Engineer: What is the target, and where does the binder sit?

Analyst: It is the bifunctional protein GlmU, possibly just one domain of it. The site is a largely hydrophobic stretch of loops and short strands, bordered by helices. All structures and binding effects here are predictions and may be mistaken.

Engineer: The target sequence is: MQAIILAGGKGRRLLPYTTVLPKPLMPIGDYSILEVILRQLKHYGFGRVTISTGYLHELIHAYLNSNKSLGLELSYSHEDSPLGTIGPLRLLEKLDDTFLVMNGDILTDINYRNLIESHKKKKAVATVATYQRDVNIDFGVLEKGADQKIVAFKEKPTFHFDVSMGVYVFSKKILDYVPDGEPFGFDQLMYTLTGEKAAVYSYPHTGYWLDIGRPDDYARSIEEFERYKDRFLP

The starting binder, a nanobody, is: EVQLVESGGGLVQTGGSLRLSCTASGSISSFNLIGWYRQVPGTQYELVAGILLHVLTMYEDSVKGRFTISRDNAKNTLYLQMNSLKPEDTGMYYCAGWIAKSLSDSWGQGTQVTVSS

The predicted pose of the binder on its target:
């Protein structure tokens, strides 16, 4: 199985310091986030992993060279300027018919094998791992009709949304929609695929999803990883 | 709590060398990130050189090739070998480390490095 890890974003400061690290190299326990992801991919039977790098790519290369291979065939794809979430896929040679793409800055316990199998079973063009996010409004919320007439009221409502986890499975044919040498994001891909009514499915995940790029999530990820290490590194 | 104590600062001529040492009161291996920071007056602390997750050495661009960070786990000591020193390397140098498990940091008191023309 083939996976692509998106590691091309800007660095993040390691609070309380002013040290800037690539997000995939942020520490969690005795590992980087990137190493946790790679260990998970190895466990689920991925043999080929491409690291798509950009800003601070030299640090990611140095880290992986200094840290032994996990029996994975690692390769690198470098973008000199940001190509967005999906654009880097155009730089890759030897893409399989079906492959995993994920952000390099998330902590999750998703079963990557089941995600791939769901994509294949549904004969999907794209499968998006999703997580339910709740938004609480700490005020009375008014609904207005015509002419400023108030027609409904909800006290401190909670809204529920399914959001993208930054974990995807694609069929190779999605590249037919990706322009050469131009920035192309996941949002643009989704607008195109849904507009053409392509076979795009969600894969709901109810376990853990923590985005290291979010300050509150990073602090929580450190605690959760130490408490539930076997869940993240089976 | 692990305490960090720096030494080895001083006055040196342009082109000279200094070796900074940082001795920890406990295991230096407890730090997920440990390194040398410097403060230029009116600015925040900047990482000069660091060791991330026990394997990755990192350097500020202006010192790469001239400075070398290393450690001796048996002596719980971190080193900064500073070669080809320039006046712009002048500053207060701090040994500092971060422990992920406790979300905490430790800082030394600093050692002054002054590079004369």
């Amino acid at each position: 199985m083939q996976a692509i890890i998106l590691a091309g974003g800007k660095g993040r400061r390691l609070l309380p310091y002013t040290t800037v690290l690539p997000k995939p190299l942020m520490p969690i326990g005795d590992y980087s986030i990137l190493e946790v992801i790679l260990r998970q991919l190895k466990h689920y039977g991925f043999g080929r992993v491409t690291i798509s790098t950009g800003y601070l790519h030299e640090l990611i290369h140095a880290y992986l060279n200094s840290n032994k291979s996990l029996g994975l065939e690692l390769s690198y794809s470098h973008e000199d300027s940001p190509l967005g979430t999906i654009g880097p896929l155009r730089l890759l040679e030897k893409l399989d018919d079906t492959f995993l793409v994920m952000n390099g800055d998330i902590l999750t316990d998703i079963n990557y094998r089941n995600l791939i199998e769901s994509h294949k079973k549904k004969k999907a063009v794209a499968t998006v791992a999703t997580y339910q996010r709740d938004v609480n409004i700490d005020f009375g919320v008014l609904e207005k009709g015509a002419d400023q007439k108030i027609v409904a009221f909800k006290e401190k409502p909670t809204f529920h949304f399914d959001v993208s986890m930054g974990v995807y499975v694609f069929s190779k044919k999605i590249l037919d929609y990706v322009p050469d040498g131009e920035p192309f994001g996941f949002d643009q891909l989704m607008y195109t695929l849904t507009g053409e009514k392509a076979a795009v499915y969600s894969y709901p995940h109810t376990g853990y999803w923590l985005d290291i790029g979010r300050p509150d999530d990073y602090a929580r990820s450190i605690e959760e990883f130490e408490r539930y290490k076997d869940r993240f590194l089976p | 709590e692990v305490q960090l104590v720096e030494s080895g600062g001083g006055l040196v001529q342009t082109g000279g060398s200094l070796r900074l040492s940082c001795t920890a009161s406990g295991s230096i291996s407890s730090f997920n990130l440990i390194g040398w920071y410097r403060q230029v007056p009116g600015t925040q602390y900047e990482l000069v050189a660091g060791i991330l997750l026990h394997v990755l050495t990192m350097y500020e661009d202006s010192v790469k090739g001239r400075f070398t960070i290393s450690r001796d786990n048996a002596k719980n000591t971190l080193y900064l070998q500073m070669n080809s020193l320039k006046p712009e390397d002048t500053g207060m140098y701090y040994c500092a480390g971060w422990i992920a498990k406790s979300l905490s940091d430790s800082w030394g008191q600093g050692t002054q490095v002054t590079v004369s023309s």

Numbering runs sequentially along each chain, with no antibody scheme. The first round is G97R in CDR3. What does the glycine do?

Analyst: Its backbone hydrogen-bonds to target Tyr17. The mutation ranks far worse, and no reliable pose emerges. There is probably too little room for arginine.

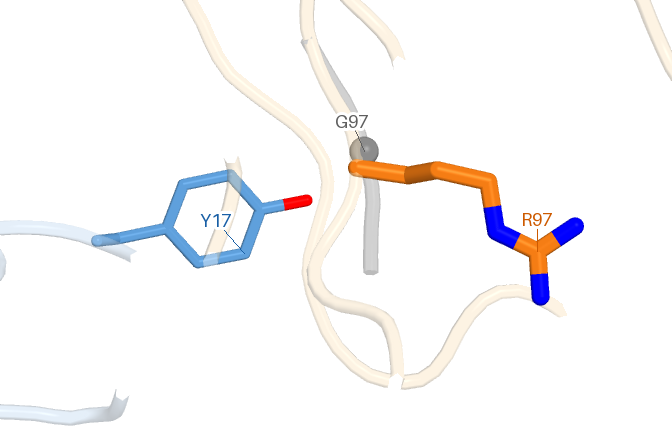
G97R near target Tyr17, with the variant laid onto the earlier pose, the old residue gray, the new orange and the target blue. Dashes in these pictures mark polar contacts in a single prediction; the text counts only contacts that most of the models share.

Engineer: What about A100K, also in CDR3?

Analyst: Ala100 only grazes target Ile222. Lysine ranks about the same, although it reaches target Gly29 and forms a salt bridge with Asp30. The cost of shedding water may cancel the bridge's benefit. Alanine stays.

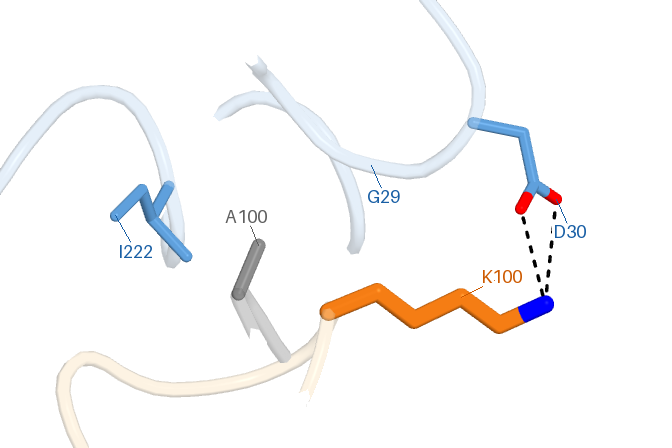
A100K with target Gly29, Asp30 and Ile222.

Engineer: And L53S in CDR2?

Analyst: Leu53 nestles among target Pro27, Tyr31, Ser32 and Tyr63. Serine is computed to be strongly unfavorable, leaving no dependable pose. It is likely too small to fill that hollow.

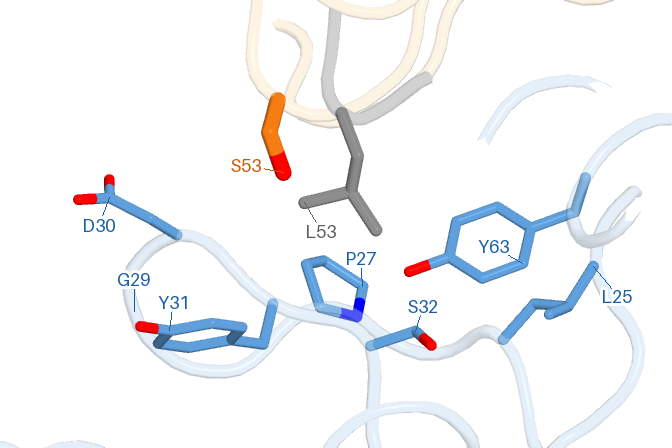
L53S with target Pro27, Tyr31, Ser32 and Tyr63.

Engineer: How does D105M in CDR3 fare?

Analyst: Asp105 lies against target Pro16 and Tyr17. The ranking is essentially unchanged. Methionine keeps only the Tyr17 contact, suggesting that the charge here is dispensable. We still have the starting design.

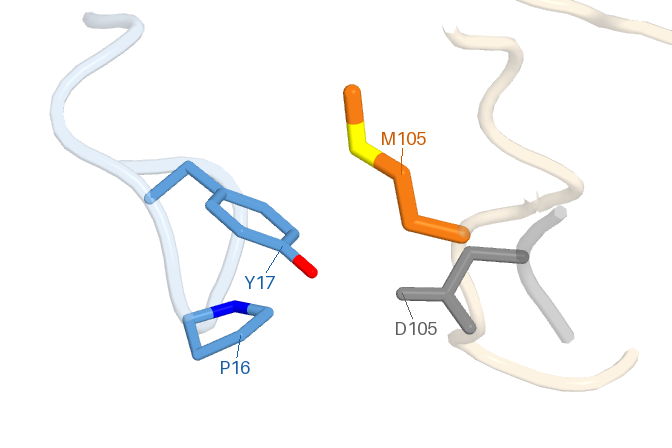
D105M beside target Pro16 and Tyr17.

Engineer: Next is L56V in CDR2.

Analyst: Leu56 rests on the target helix bearing Leu59, Ala62 and Tyr63. Valine ranks better and enters the working design. It keeps those partners, while binder Leu52 gains target Leu25 and binder Ala100 gains Pro27. The shorter side chain may let the nanobody settle more snugly.

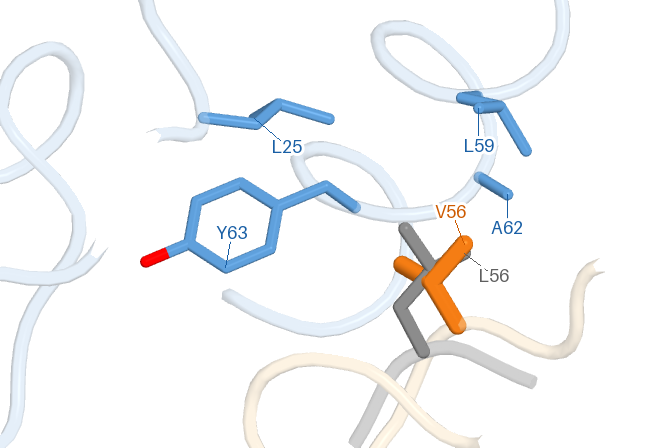
L56V against target Leu59, Ala62 and Tyr63.

Engineer: What about W98F and L103G together in CDR3?

Analyst: Trp98 touches target Leu14, Tyr17, Pro27 and Tyr218, and Leu103 touches Ala219 and Ile222. The pair is computed to be favorable, so both are carried forward. Phe98 sits on target Leu14 and Leu15, while Gly103 just brushes Ile222. Less bulk may ease the loop's fit, but neither mutation can be credited alone.

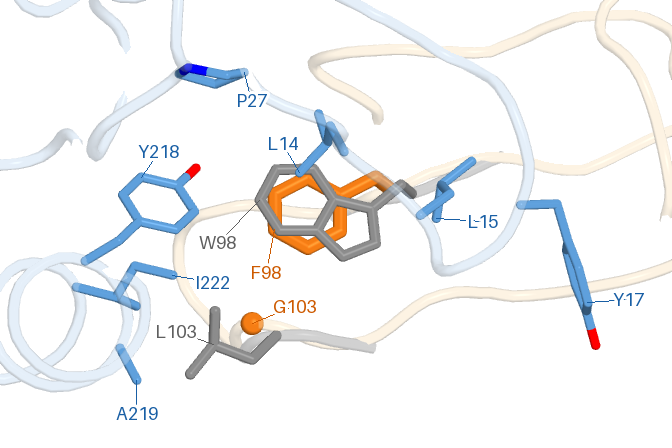
W98F and L103G amid target Leu14, Leu15, Tyr17, Pro27, Tyr218, Ala219 and Ile222.

Engineer: Then F98V?

Analyst: It replaces the ring lying on target Leu14 and Leu15, and ranks much worse. Valine still touches both, though binder Leu33 loses target Thr19. This patch seems to need the broad face of an aromatic ring.

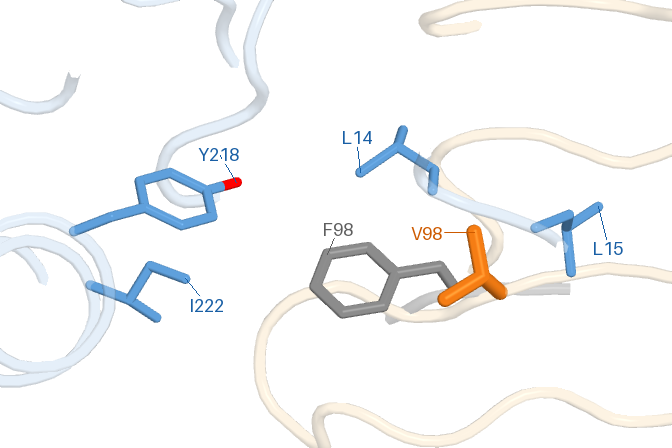
F98V with target Leu14 and Leu15.

Engineer: What happens with V56W?

Analyst: Val56 meets target Leu59, Ala62 and Tyr63. Tryptophan is computed to be very unfavorable, and the complex has no trustworthy pose. So large a ring probably cannot fit against the helix.

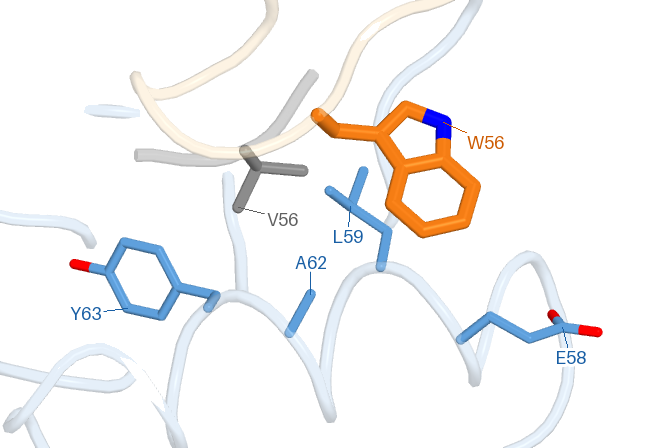
V56W near target Glu58, Leu59, Ala62 and Tyr63.

Engineer: And G103D?

Analyst: Gly103 makes only glancing contact with target Ile222. This round ranks far worse. Aspartate presses against that isoleucine, and a charge beside a nonpolar side chain is plausibly costly. Losing glycine's flexibility could also matter.

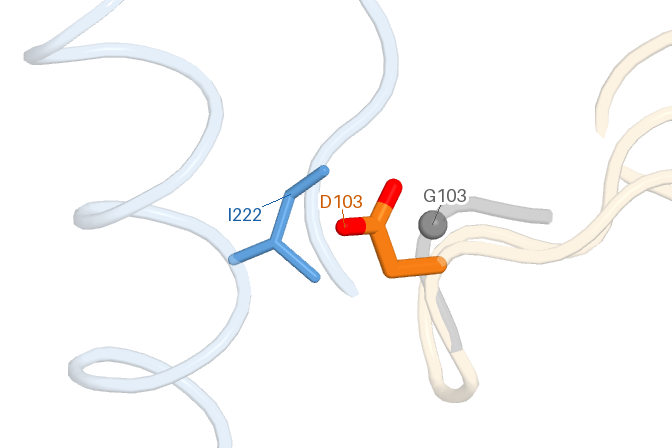
G103D next to target Ile222.

Engineer: How about L53I with D105E?

Analyst: In the working design, Leu53 contacts target Leu25, Pro27, Ser32 and Tyr63, and Asp105 contacts Leu15. Together the mutations are computed to be highly unfavorable. Glu105 keeps its partner, but Ile53 loses Leu25. Isoleucine's branch near the backbone may fit poorly, though the two effects cannot be separated.

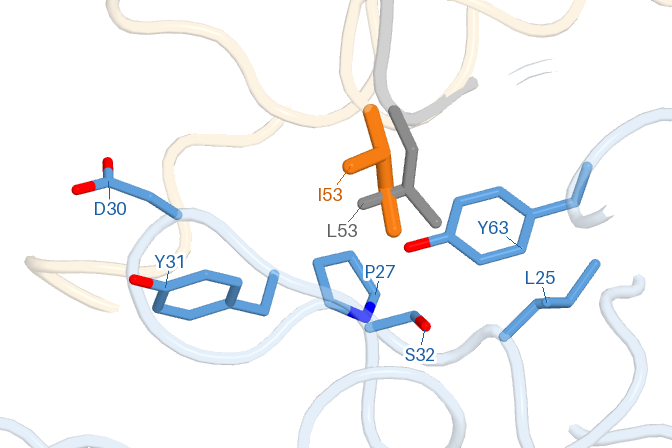
L53I with target Leu25, Pro27, Ser32 and Tyr63.

Engineer: What does V56L do?

Analyst: It restores leucine where valine touches target Leu59, Ala62 and Tyr63, and it ranks worse. Leu56 misses Tyr63, and binder Leu53 loses target Leu25. Like the earlier rounds here, this points to a preference for a compact side chain, so valine remains.

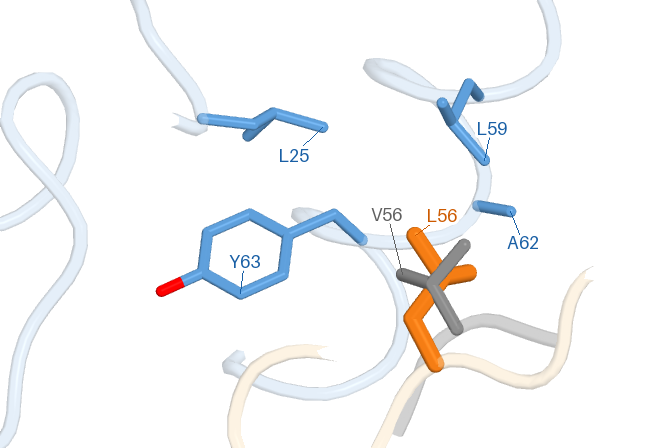
V56L with target Leu25, Leu59, Ala62 and Tyr63.

Engineer: Next, A100V?

Analyst: Ala100 now lies on target Pro27 and Ile28. With valine the design ranks much worse. Val100 trades Ile28 for Ile222, while binder Leu33 and Tyr37 lose target Leu15 and binder Leu53 loses Leu25. Since flexible lysine was tolerated in the starting design, the trouble may be branching close to the backbone.

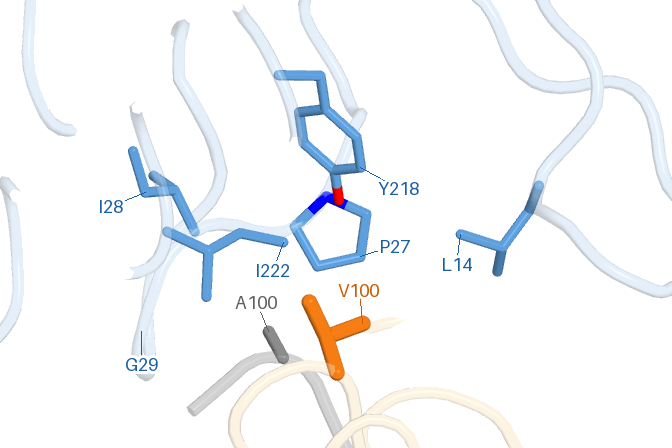
A100V among target Pro27, Ile28 and Ile222.

Engineer: And L53H?

Analyst: Leu53 is still surrounded by target Leu25, Pro27, Ser32 and Tyr63. Histidine is computed to be favorable and joins the working design. It hydrogen-bonds to the backbone of Leu25 and keeps the other partners, while binder Phe98 gains target Pro27 and Ile222. Its ring appears to fill the hollow and satisfy a polar backbone group at once.

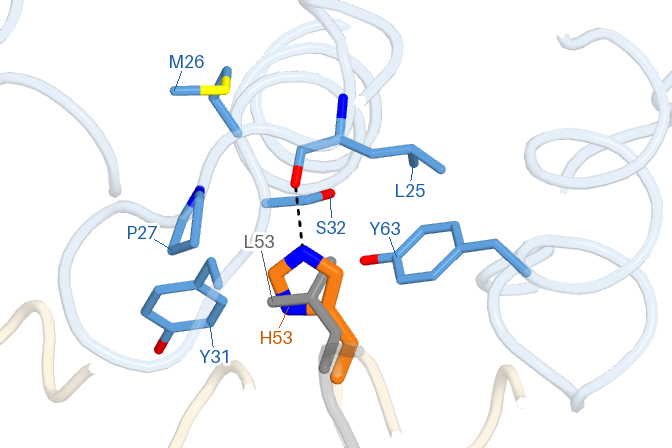
L53H with target Leu25, Pro27, Ser32 and Tyr63.

Engineer: What about N32Y and L33H in CDR1?

Analyst: Binder Asn32 touches target Pro27 and hydrogen-bonds to the Gly29 backbone, while Leu33 rests on Leu14 and Thr19. The combination ranks far worse. The pose changes, with Tyr32 on target Leu21 and Pro27, and His33 on Val20, Leu21 and Leu59. The lost hydrogen bond, the added bulk or both could be responsible.

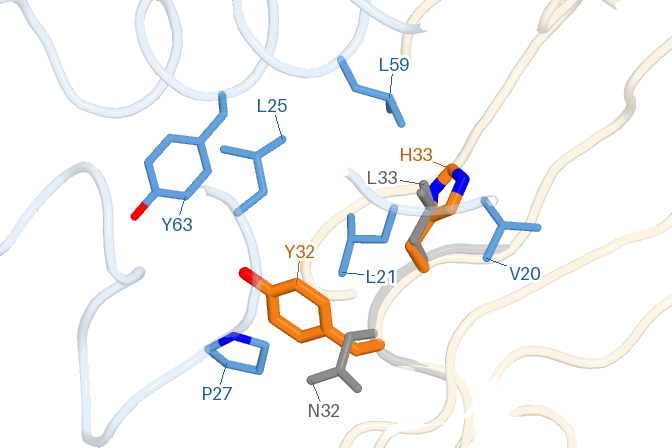
N32Y and L33H near target Val20, Leu21, Pro27 and Leu59, with the old binder laid onto the new pose.

Engineer: How does H53V do?

Analyst: His53 bonds to the target's Leu25 backbone and contacts Pro27, Ser32 and Tyr63. The swap is computed to be strongly unfavorable. Valine retains only Tyr63, and binder Tyr45 loses its backbone hydrogen bond to target Thr18. Alongside the serine and isoleucine rounds, this suggests that short or beta-branched residues fill the hollow poorly.

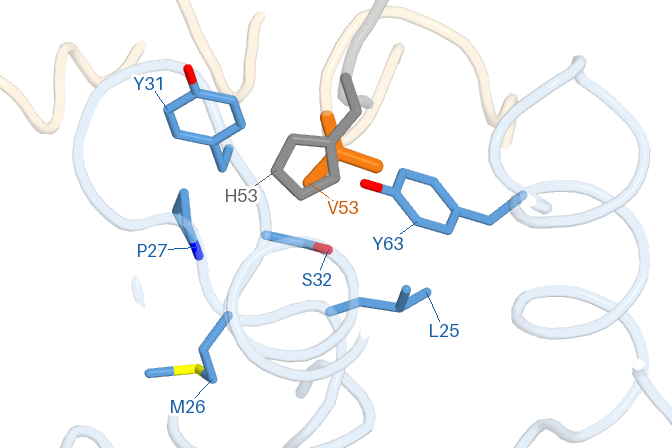
H53V with target Leu25, Pro27, Ser32 and Tyr63.

Engineer: And L33F in CDR1 with L52F in CDR2?

Analyst: Leu33 contacts target Leu14 and Thr19, and Leu52 contacts Leu21 and Leu25. This pair ranks much worse. In an altered pose, Phe33 meets target Val20 and Leu21, and Phe52 meets Pro27, Tyr31, Ser32 and Tyr63, around the hollow His53 had occupied. One or both rings may be too large for the original arrangement.

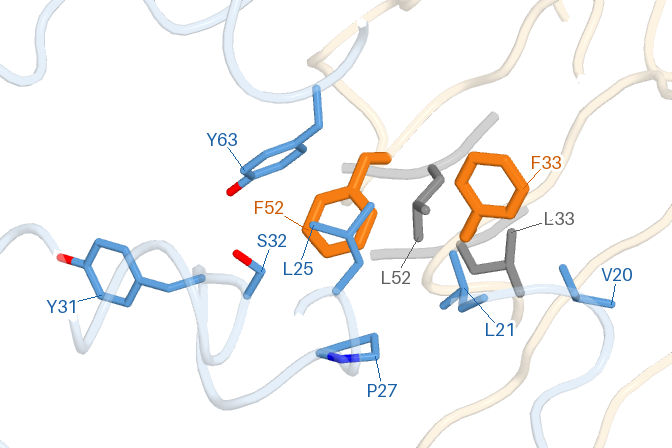
L33F and L52F with target Val20, Leu21, Pro27, Tyr31, Ser32 and Tyr63.

Engineer: Which design comes out best overall?

Analyst: The one carrying L53H, L56V, W98F and L103G. It ranks far better than the start, with a confidently predicted interface. Its sequence is: EVQLVESGGGLVQTGGSLRLSCTASGSISSFNLIGWYRQVPGTQYELVAGILHHVVTMYEDSVKGRFTISRDNAKNTLYLQMNSLKPEDTGMYYCAGFIAKSGSDSWGQGTQVTVSS

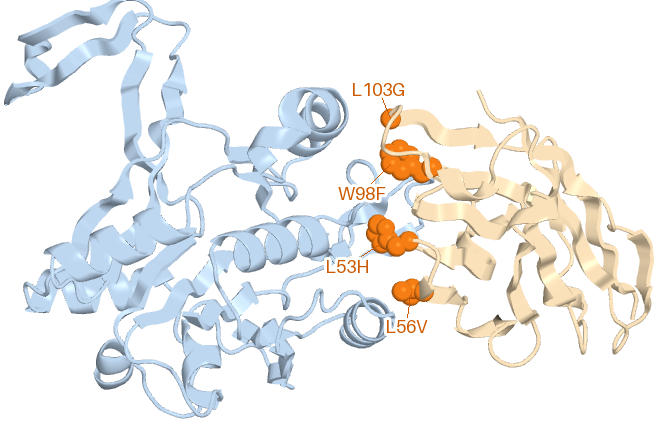
The final complex, with the target pale blue, the binder pale orange and the side chains that differ from the start as orange spheres.

Engineer: So what does this target want from a binder?

Analyst: The predictions favor a closely fitted, mostly nonpolar surface with well-placed hydrogen bonds. In CDR2, they favor histidine at 53, reaching the target's Leu25 backbone, and compact valine at 56 against the helix. In CDR3, they favor an aromatic ring at 98 over target Leu14 and Leu15, best as phenylalanine paired with glycine at 103, along with glycine at 97 and alanine at 100.

Around these, binder Leu33, Leu52 and Met58 supply nonpolar contacts. Binder Asn32, Tyr37 and Tyr45 hydrogen-bond to target Gly29, Thr19 and Thr18 respectively, and binder Lys101 forms a salt bridge with target Asp30.

The predictions argue against short side chains at binder positions 53 and 98, bulk at 56, arginine at 97, valine at 100, aspartate at 103, and paired ring substitutions at 32 and 33 or at 33 and 52. Fit appears to matter more here than added size or charge.